Biochemist: What stands out at this site is a leucine on a helix of the target, because two different side chains of the binder rest against it. The target is a ribonuclease III domain-containing protein from [Mycoplasma] cavipharyngis, and the binder is a nanobody. Numbering runs sequentially along each chain.

Target sequence: MNVTQKLRNFLNNLGLHHPNNLNYYLQAITHSSYTNEINSNYPSYDRLEFLGDDLVKKIISEHLFRLPNNLSEGDMSENMNKLIQESLIAKFAREIKLDQQILVGKSIQSLSYKTLSHCFKALIAAIYLDQKGEDFVRELINKTLLTRI

Starting nanobody: QVQLVESGGGLVQAGGSLRLSCAASRRTFGIYAMAWFRQAPGKEREFVAKIISLDGSTTYGDSVKGRFTISRDKGKNTVYLQMDSLKPEDTAVYYCAADVTGRDGTGPEDYDYWGQGTQVTVSS

Modelled complex:
Amino acid sequence: MNVTQKLRNFLNNLGLHHPNNLNYYLQAITHSSYTNEINSNYPSYDRLEFLGDDLVKKIISEHLFRLPNNLSEGDMSENMNKLIQESLIAKFAREIKLDQQILVGKSIQSLSYKTLSHCFKALIAAIYLDQKGEDFVRELINKTLLTRI
Amino acid sequence: QVQLVESGGGLVQAGGSLRLSCAASRRTFGIYAMAWFRQAPGKEREFVAKIISLDGSTTYGDSVKGRFTISRDKGKNTVYLQMDSLKPEDTAVYYCAADVTGRDGTGPEDYDYWGQGTQVTVSS
């Protein structure tokens, strides 16, 4: 099964049945160690992770703001810090089987919390760009990170 | 956007060789695959070869397998088509194409950007 078919299967199992641009998702699963080892100039997930980090925080912030319990700014900050921990994001990355998709170099023996967390954020950005909005991104964050509040 | 510029076409005798080049312009994110197609007079565009940008894996059309080789420059958005053992039936306009959305196909509909084409003529 080639990388494109694996990606289609992964996205379908995630509930995303109509991807428009699989190249976003291929970039999102590409660690720089993979492209470095094969001397490819194909982009890694780094730029997508940059965007995805902001998207995750924005969506969590909106959710916390809209909770009916009138959280203080301090409580919102504390909840945010818990929800964006690399270990928690990495846990959910594994639960959606994103760890099985990441393309890493042969020198990488195991996936760190940082790598899994960054790939998850890159996936969020890829979905946002591909689906041209936050609807599926919100669904994914709701059923993963936001279950911990 | 992607601009594609082909070069290297010309006239060659049967049994000879030519090498085509296609340079792609810069863009903000990667190209999934680069491909060559060809169109002979009165015929539809025919898939010739493709190369995947990520890992360099290749696919060939049945009519050219074993005679043509697609390759790329290390670290650049330039692809080549080495055409060996040319036959008169290889005479066509050769087009470079780019798949930027990951359709991963061999039909013209799977490619987003196209060059203007370069003529290859193989005389008997």
């Amino acid at each position: 099964m080639n990388v494109t078919q694996k990606l289609r299967n992964f996205l379908n199992n995630l509930g995303l049945h109509h991807p428009n641009n699989l190249n976003y998702y291929l970039q999102a699963i590409t660690h720089s160690s993979y492209t470095n080892e094969i001397n490819s100039n194909y982009p890694s997930y780094d730029r997508l992770e940059f965007l995805g980090d902001d998207l995750v925080k924005k969506i969590i912030s909106e959710h916390l703001f809209r909770l009916p319990n009138n959280l203080s700014e301090g409580d919102m900050s504390e909840n945010m810090n818990k929800l964006i921990q690399e270990s928690l994001i990495a846990k959910f990355a594994r639960e959606i089987k994103l760890d099985q998709q990441i393309l890493v170099g042969k020198s990488i023996q195991s996936l760190s919390y940082k790598t899994l967390s960054h790939c998850f954020k890159a996936l969020i950005a890829a979905i946002y760009l591909d689906q041209k909005g936050e609807d599926f991104v919100r669904e994914l964050i709701n059923k993963t990170l936001l279950t911990r509040i | 956007q992607v601009q594609l510029v082909e070069s290297g076409g010309g006239l060659v005798q049967a049994g000879g060789s030519l090498r085509l080049s296609c340079a792609a312009s810069r863009r903000t994110f990667g190209i999934y695959a680069m491909a060559w197609f060809r169109q002979a007079p009165g015929k539809e565009r025919e898939f010739v070869a493709k190369i995947i940008s990520l890992d360099g894996s290749t696919t060939y059309g049945d009519s050219v397998k074993g005679r043509f080789t697609i390759s790329r420059d290390k670290g650049k958005n330039t692809v080549y088509l080495q055409m060996d053992s040319l036959k008169p039936e290889d005479t066509a306009v050769y087009y470079c194409a780019a798949d930027v959305t990951g359709r991963d196909g061999t039909g013209p509909e799977d490619y987003d950007y196209w060059g203007q084409g370069t003529q290859v003529t193989v005389s008997s």

The target leucine is L26, and the binder residues on it are Y32 in CDR1 and L54 in CDR2. How should we read what follows?

Structural biologist: As computation throughout: the structures are models, and every effect on binding is a calculated score, not a laboratory measurement. Each step is compared with the template, which changes only when a step is predicted to improve on it.

Biochemist: Start with L54, then. It nestles among L26, Y34 and Y42 of the target, and its backbone hydrogen-bonds to S40. What does L54Y do?

Structural biologist: It is strongly disfavored by the calculation. The model no longer settles on a reliable placement, so there are no new contacts to read. A likely reason is size: tyrosine is bulkier than leucine, and its hydroxyl is polar in a largely greasy spot.

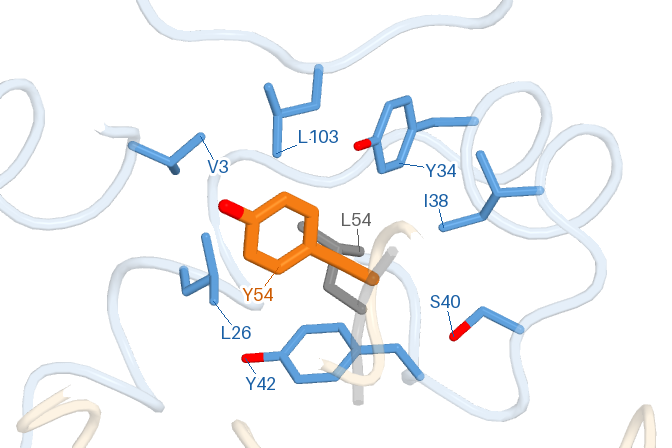
Close-up of L54Y, with the old side chain in gray, the new one in orange and target residues including L26, Y34 and Y42 in blue. These views use one predicted model apiece and draw its polar contacts as dashes; some don't hold up in repeat predictions, and the text doesn't count them.

Biochemist: The next step keeps the greasy character with L54I, and adds G102E in CDR3. G102 lies lightly against T4, R8, N21, L22 and N23 of the target.

Structural biologist: Computed binding goes down sharply, and again the pose is unreliable. Isoleucine matches leucine in size but not in shape, while glutamate brings bulk and a negative charge to a spot that had no side chain. Either could be the cause, and the pair cannot be separated.

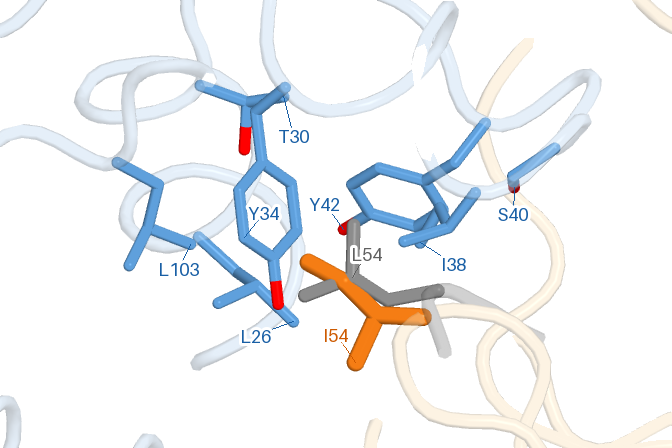
Close-up of L54I, with target residues L26, Y34, S40 and Y42 among those drawn.

Biochemist: What about the smaller L54V, together with D104T? D104, in CDR3, sits loosely beside N2 and T4 of the target.

Structural biologist: That pair is predicted to be very harmful. V54 still reaches L26, Y34 and Y42, but the backbone hydrogen bond to S40 is gone. T104 gives up the negative charge and shifts to a light touch on R8. The lost hydrogen bond may contribute, though the blame stays shared.

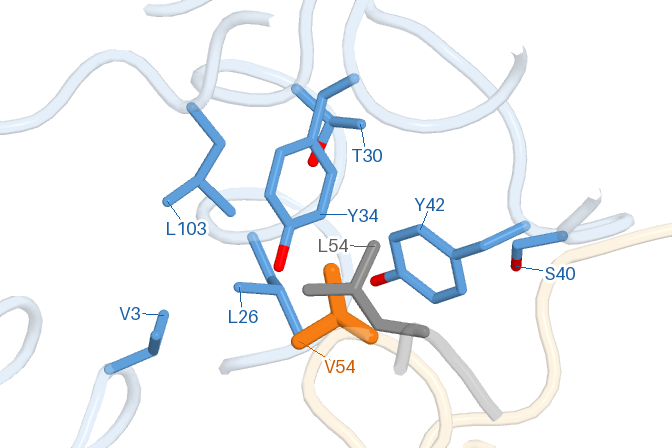
Close-up of L54V, with target residues L26, Y34, S40 and Y42 among those drawn.

Biochemist: Now CDR1 alone: F29S. The phenylalanine only grazes Q27 of the target.

Structural biologist: It is predicted to be neutral, so the template keeps F29. S29 lies lightly against P43 instead. Two backbone hydrogen bonds vanish elsewhere, from T28 to R47 and from V100 to N23, and the contacts don't explain why that costs so little. F29 itself had little to lose.

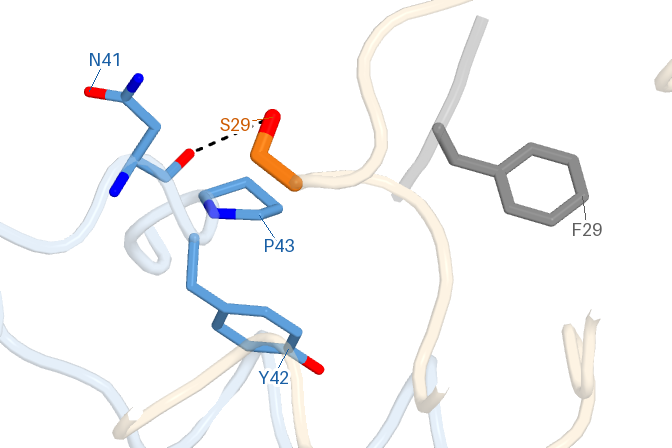
Close-up of F29S, with the old binder laid onto the new pose and target residues N41, Y42 and P43 drawn.

Biochemist: The next step pairs D55G in CDR2 with V100P in CDR3. D55 is lightly placed near Y34 and I38 of the target, and V100 offers a backbone hydrogen bond to N23.

Structural biologist: The modelled interaction gets much weaker, with no dependable pose. V100 contributes through its backbone, and proline restricts the backbone, so that is a plausible source of trouble. D55G also removes a charged side chain, and nothing here isolates either substitution.

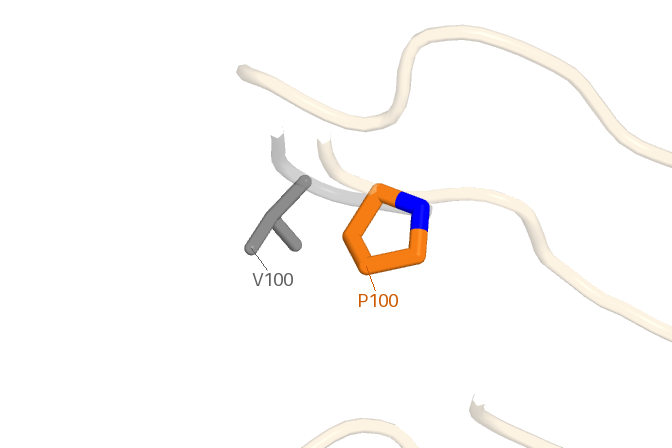
Close-up of V100P, where no target residue is close enough to be drawn.

Biochemist: D55M, on its own, gives a cleaner test of that aspartate.

Structural biologist: It is predicted to be deleterious, plainly but less drastically. M55 stays near Y34, leaves I38 and brushes V3. Next door, L54 loses its backbone hydrogen bond to S40. That loss probably matters more than the slight shift in the side chain's own contacts.

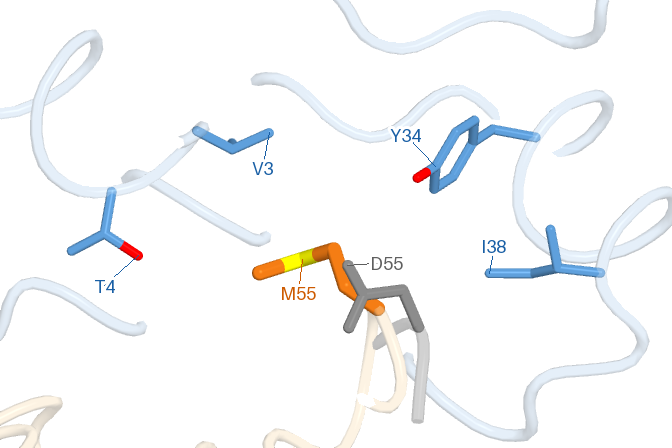
Close-up of D55M, with target residues V3, T4, Y34 and I38 drawn.

Biochemist: Back to G102 in CDR3, this time with only a methyl group added: G102A.

Structural biologist: This one is favored by the calculation, and A102 joins the template. The alanine now rests firmly against L22 and N23 of the target, where glycine made only faint contact. Y32 trades its hydrogen bond to T4 for packing against the same residue. The small nonpolar group probably fills space without crowding.

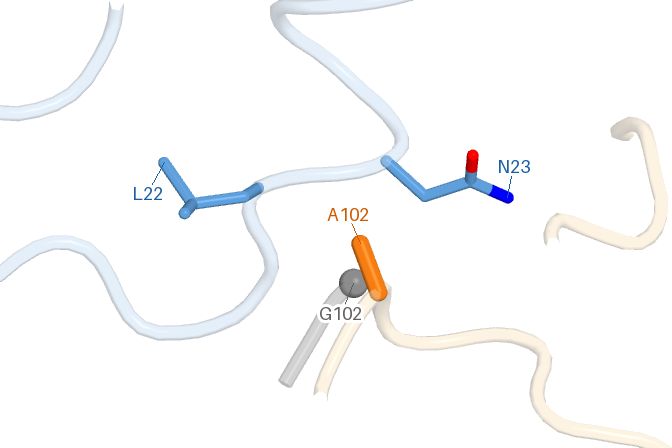
Close-up of G102A, with target residues L22 and N23 drawn.

Biochemist: With A102 in place, the next step combines L54F and D55Q. Phenylalanine offers a larger greasy surface, and glutamine removes the charge of D55.

Structural biologist: Computed binding goes down. Yet F54 touches V3, L26, Y34, Y42 and L103, S53 gains packing on Y42, and the side chain of R72 hydrogen-bonds to the backbone of I38. Q55 stays lightly placed. The backbone hydrogen bond from position 54 to S40 disappears, but the contacts as a whole don't account for the drop.

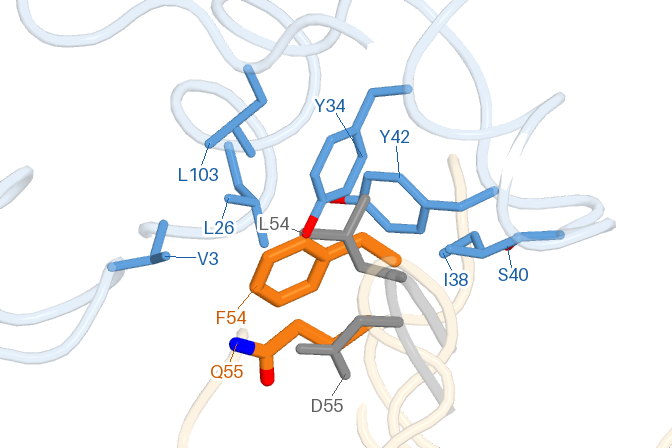
Close-up of L54F and D55Q, with target residues L26, Y34, S40, Y42 and L103 among those drawn.

Biochemist: Two CDR1 substitutions come next, F29Y and I31W. In the current template F29 leans on Y24 and L129 of the target, and I31 lightly meets N23 and Y42.

Structural biologist: Together they are predicted to be beneficial, and both enter the template. Y29 moves onto N41, where its added hydroxyl may suit a polar neighbor. W31 keeps the same light contacts as I31. Elsewhere, D104 gains a hydrogen bond to T4 and packs against it, while T28 loses its backbone bond to R47. The credit can't be divided.

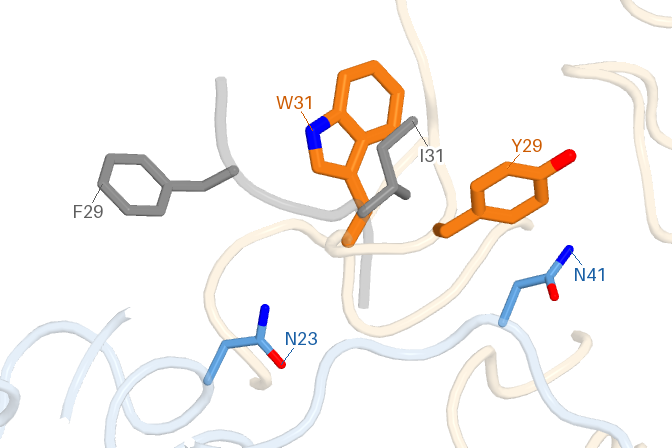
Close-up of F29Y and I31W, with the old binder laid onto the new pose and target residues N23 and N41 drawn.

Biochemist: Now the other residue on L26. Y32 packs against T4 and L26, and this step makes Y32F along with D55R.

Structural biologist: The pair is strongly disfavored, and the pose can't be trusted. Phenylalanine keeps the ring and drops only the hydroxyl, whereas arginine reverses the charge at position 55 and adds bulk. The second looks like the more drastic change, but this step alone can't prove it.

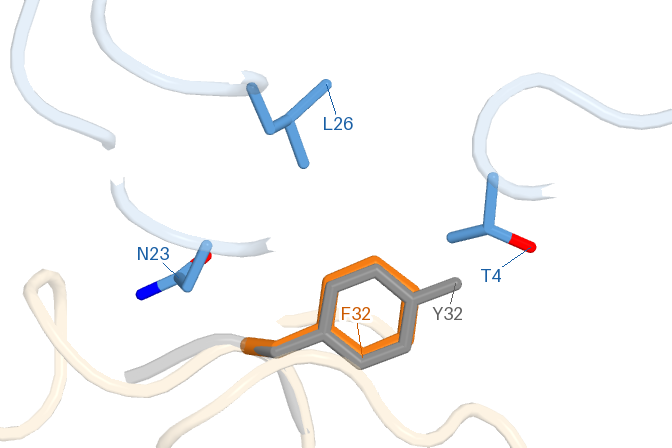
Close-up of Y32F, with the variant laid onto the earlier design's pose and target residues T4, N23 and L26 drawn.

Biochemist: Y32G with S53R, then. S53 in CDR2 holds S40 of the target through its backbone.

Structural biologist: Predicted binding falls steeply, again without a reliable pose. Glycine strips away everything Y32 placed on T4 and L26, which could well be costly. S53R adds a large positive side chain, so it shares the suspicion.

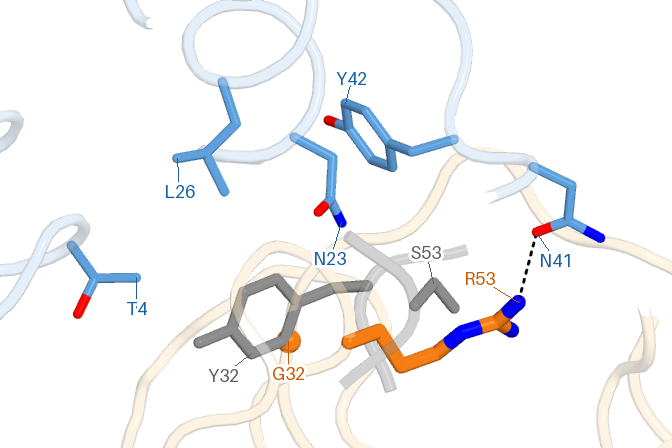
Close-up of Y32G and S53R, with target residues T4, N23, L26, N41 and Y42 drawn.

Biochemist: What of G30K and D55N? G30, in CDR1, hydrogen-bonds to N23 through its backbone.

Structural biologist: The two are predicted to be harmless together, and neither is carried forward. K30 keeps the backbone bond to N23, although its positive charge sits close to R47 of the target. N55 remains lightly near Y34 and I38 and also reaches S40. Asparagine is close to aspartate in size, which may be why the change is tolerated.

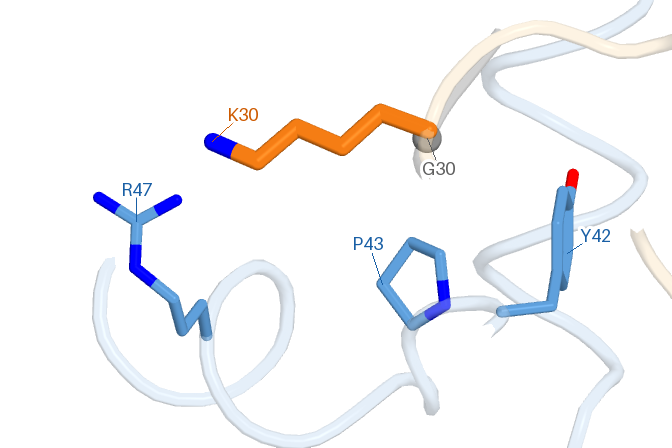
Close-up of G30K, with target residues Y42, P43 and R47 drawn.

Biochemist: The next step is Y32S plus D104H. By now D104 hydrogen-bonds to N2 and T4 and packs on T4.

Structural biologist: Computed binding drops heavily. S32 is too small to hold the old surface and only grazes N23 and L26. H104 still packs on T4 but loses both hydrogen-bond partners. Y29 gains P43, which evidently doesn't compensate. Both substitutions give something up.

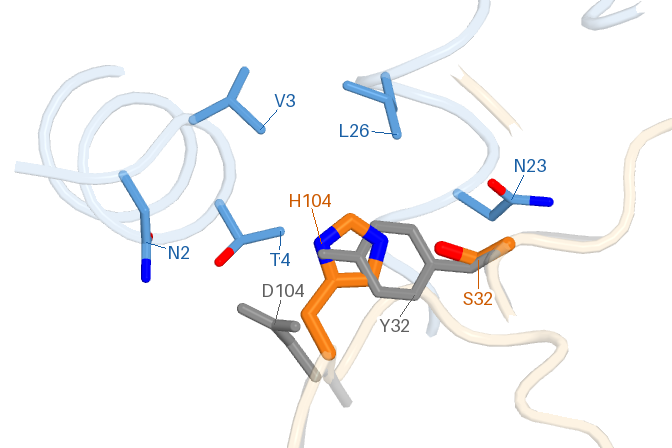
Close-up of D104H and Y32S, with target residues N2, V3, T4, N23 and L26 drawn.

Biochemist: And Y32N with V100E?

Structural biologist: That is predicted to be severely harmful. N32, small and polar, makes only slight contact with N23 and L26. E100 loses the backbone hydrogen bond to N23, and L54 comes away from L26. The shared leucine is thus left poorly covered, a likely part of the cost.

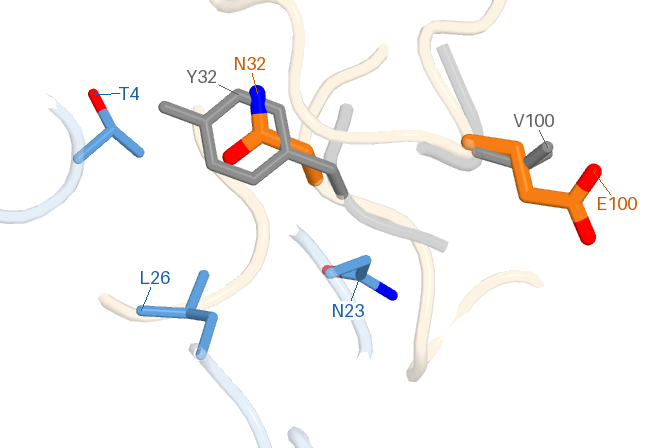
Close-up of Y32N and V100E, with target residues T4, N23 and L26 drawn.

Biochemist: Y32M keeps a sizeable greasy side chain but no ring. It comes with D104T.

Structural biologist: The calculation counts strongly against the pair, and the pose is unreliable. Losing the aromatic ring may hurt, but D104T also removes a charged side chain that bonds to N2 and T4. The cause stays open.

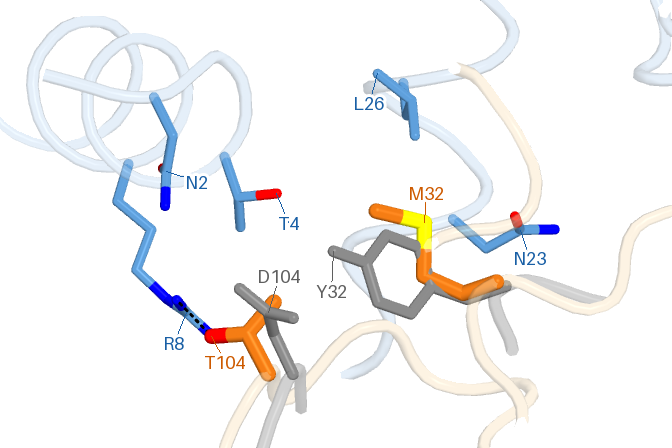
Close-up of Y32M and D104T, with target residues N2, T4, R8, N23 and L26 drawn.

Biochemist: Then G30A with Y32T.

Structural biologist: The modelled interaction becomes far weaker. A30 keeps its backbone bond to N23. T32 hydrogen-bonds to N23 but no longer packs on T4 or L26. L54 shifts from L26 to L103, and K74, in the framework, leaves N39. One new polar contact seems a poor exchange for that lost packing.

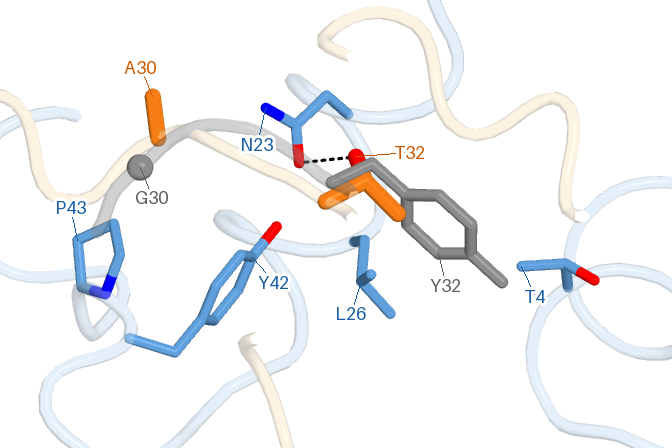
Close-up of G30A and Y32T, with target residues T4, N23, L26, Y42 and P43 drawn.

Biochemist: This step returns to Y32F, now beside Y29Q. Y29 packs on N41.

Structural biologist: The pair is predicted to be helpful, and both are adopted. Q29 still packs on N41, and F32 still covers T4 and L26. Since the listed contacts at both positions are unchanged, they don't explain the gain. They do suggest that the ring at position 32 matters more than its hydroxyl.

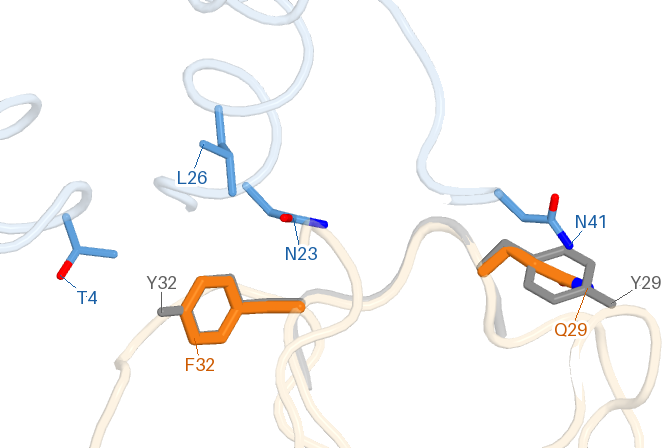
Close-up of Y32F and Y29Q, with target residues T4, N23, L26 and N41 drawn.

Biochemist: So where does the template end up?

Structural biologist: This is the best design overall, carrying F29Q, I31W, Y32F and G102A relative to the start, and its predicted improvement is large.

Final nanobody: QVQLVESGGGLVQAGGSLRLSCAASRRTQGWFAMAWFRQAPGKEREFVAKIISLDGSTTYGDSVKGRFTISRDKGKNTVYLQMDSLKPEDTAVYYCAADVTARDGTGPEDYDYWGQGTQVTVSS

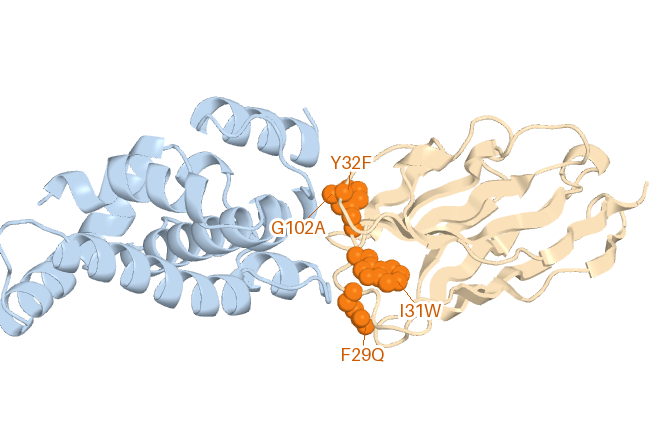
The whole final complex, with the target in pale blue, the binder in pale orange and the side chains that differ from the start as orange spheres.

Biochemist: What, then, does this target want from a binder?

Structural biologist: The predictions favor a greasy core over L26. Position 54 wants leucine: tyrosine fails alone, and isoleucine, valine and phenylalanine all fail in company. Position 32 wants an aromatic ring. Phenylalanine succeeds there, though it also appears in one failed pair, while glycine, serine, asparagine, threonine and methionine appear only in losing pairs.

Around that core, position 102 favors a small nonpolar side chain: alanine helps by itself, and glutamate sits in a failed pair. D104 is best kept for its bonds to N2 and T4, though its replacements were never tested alone. D55 is also best left alone or changed gently: methionine hurts by itself, while asparagine is tolerated beside G30K. Position 29 is forgiving, and a polar side chain facing N41 is compatible with the best design. Tryptophan at 31 arrives in a winning pair, so its own share is unknown.

Biochemist: And what should be avoided?

Structural biologist: Small or polar replacements at 32, reshaping or enlarging L54, and disturbing the backbone bonds from 54 and S53 to S40 and from G30 and V100 to N23. Those bonds are no guarantee, since F29S loses one of them at no predicted cost, but proline or glutamate at 100 and arginine at 53 each appear in a strongly disfavored pair.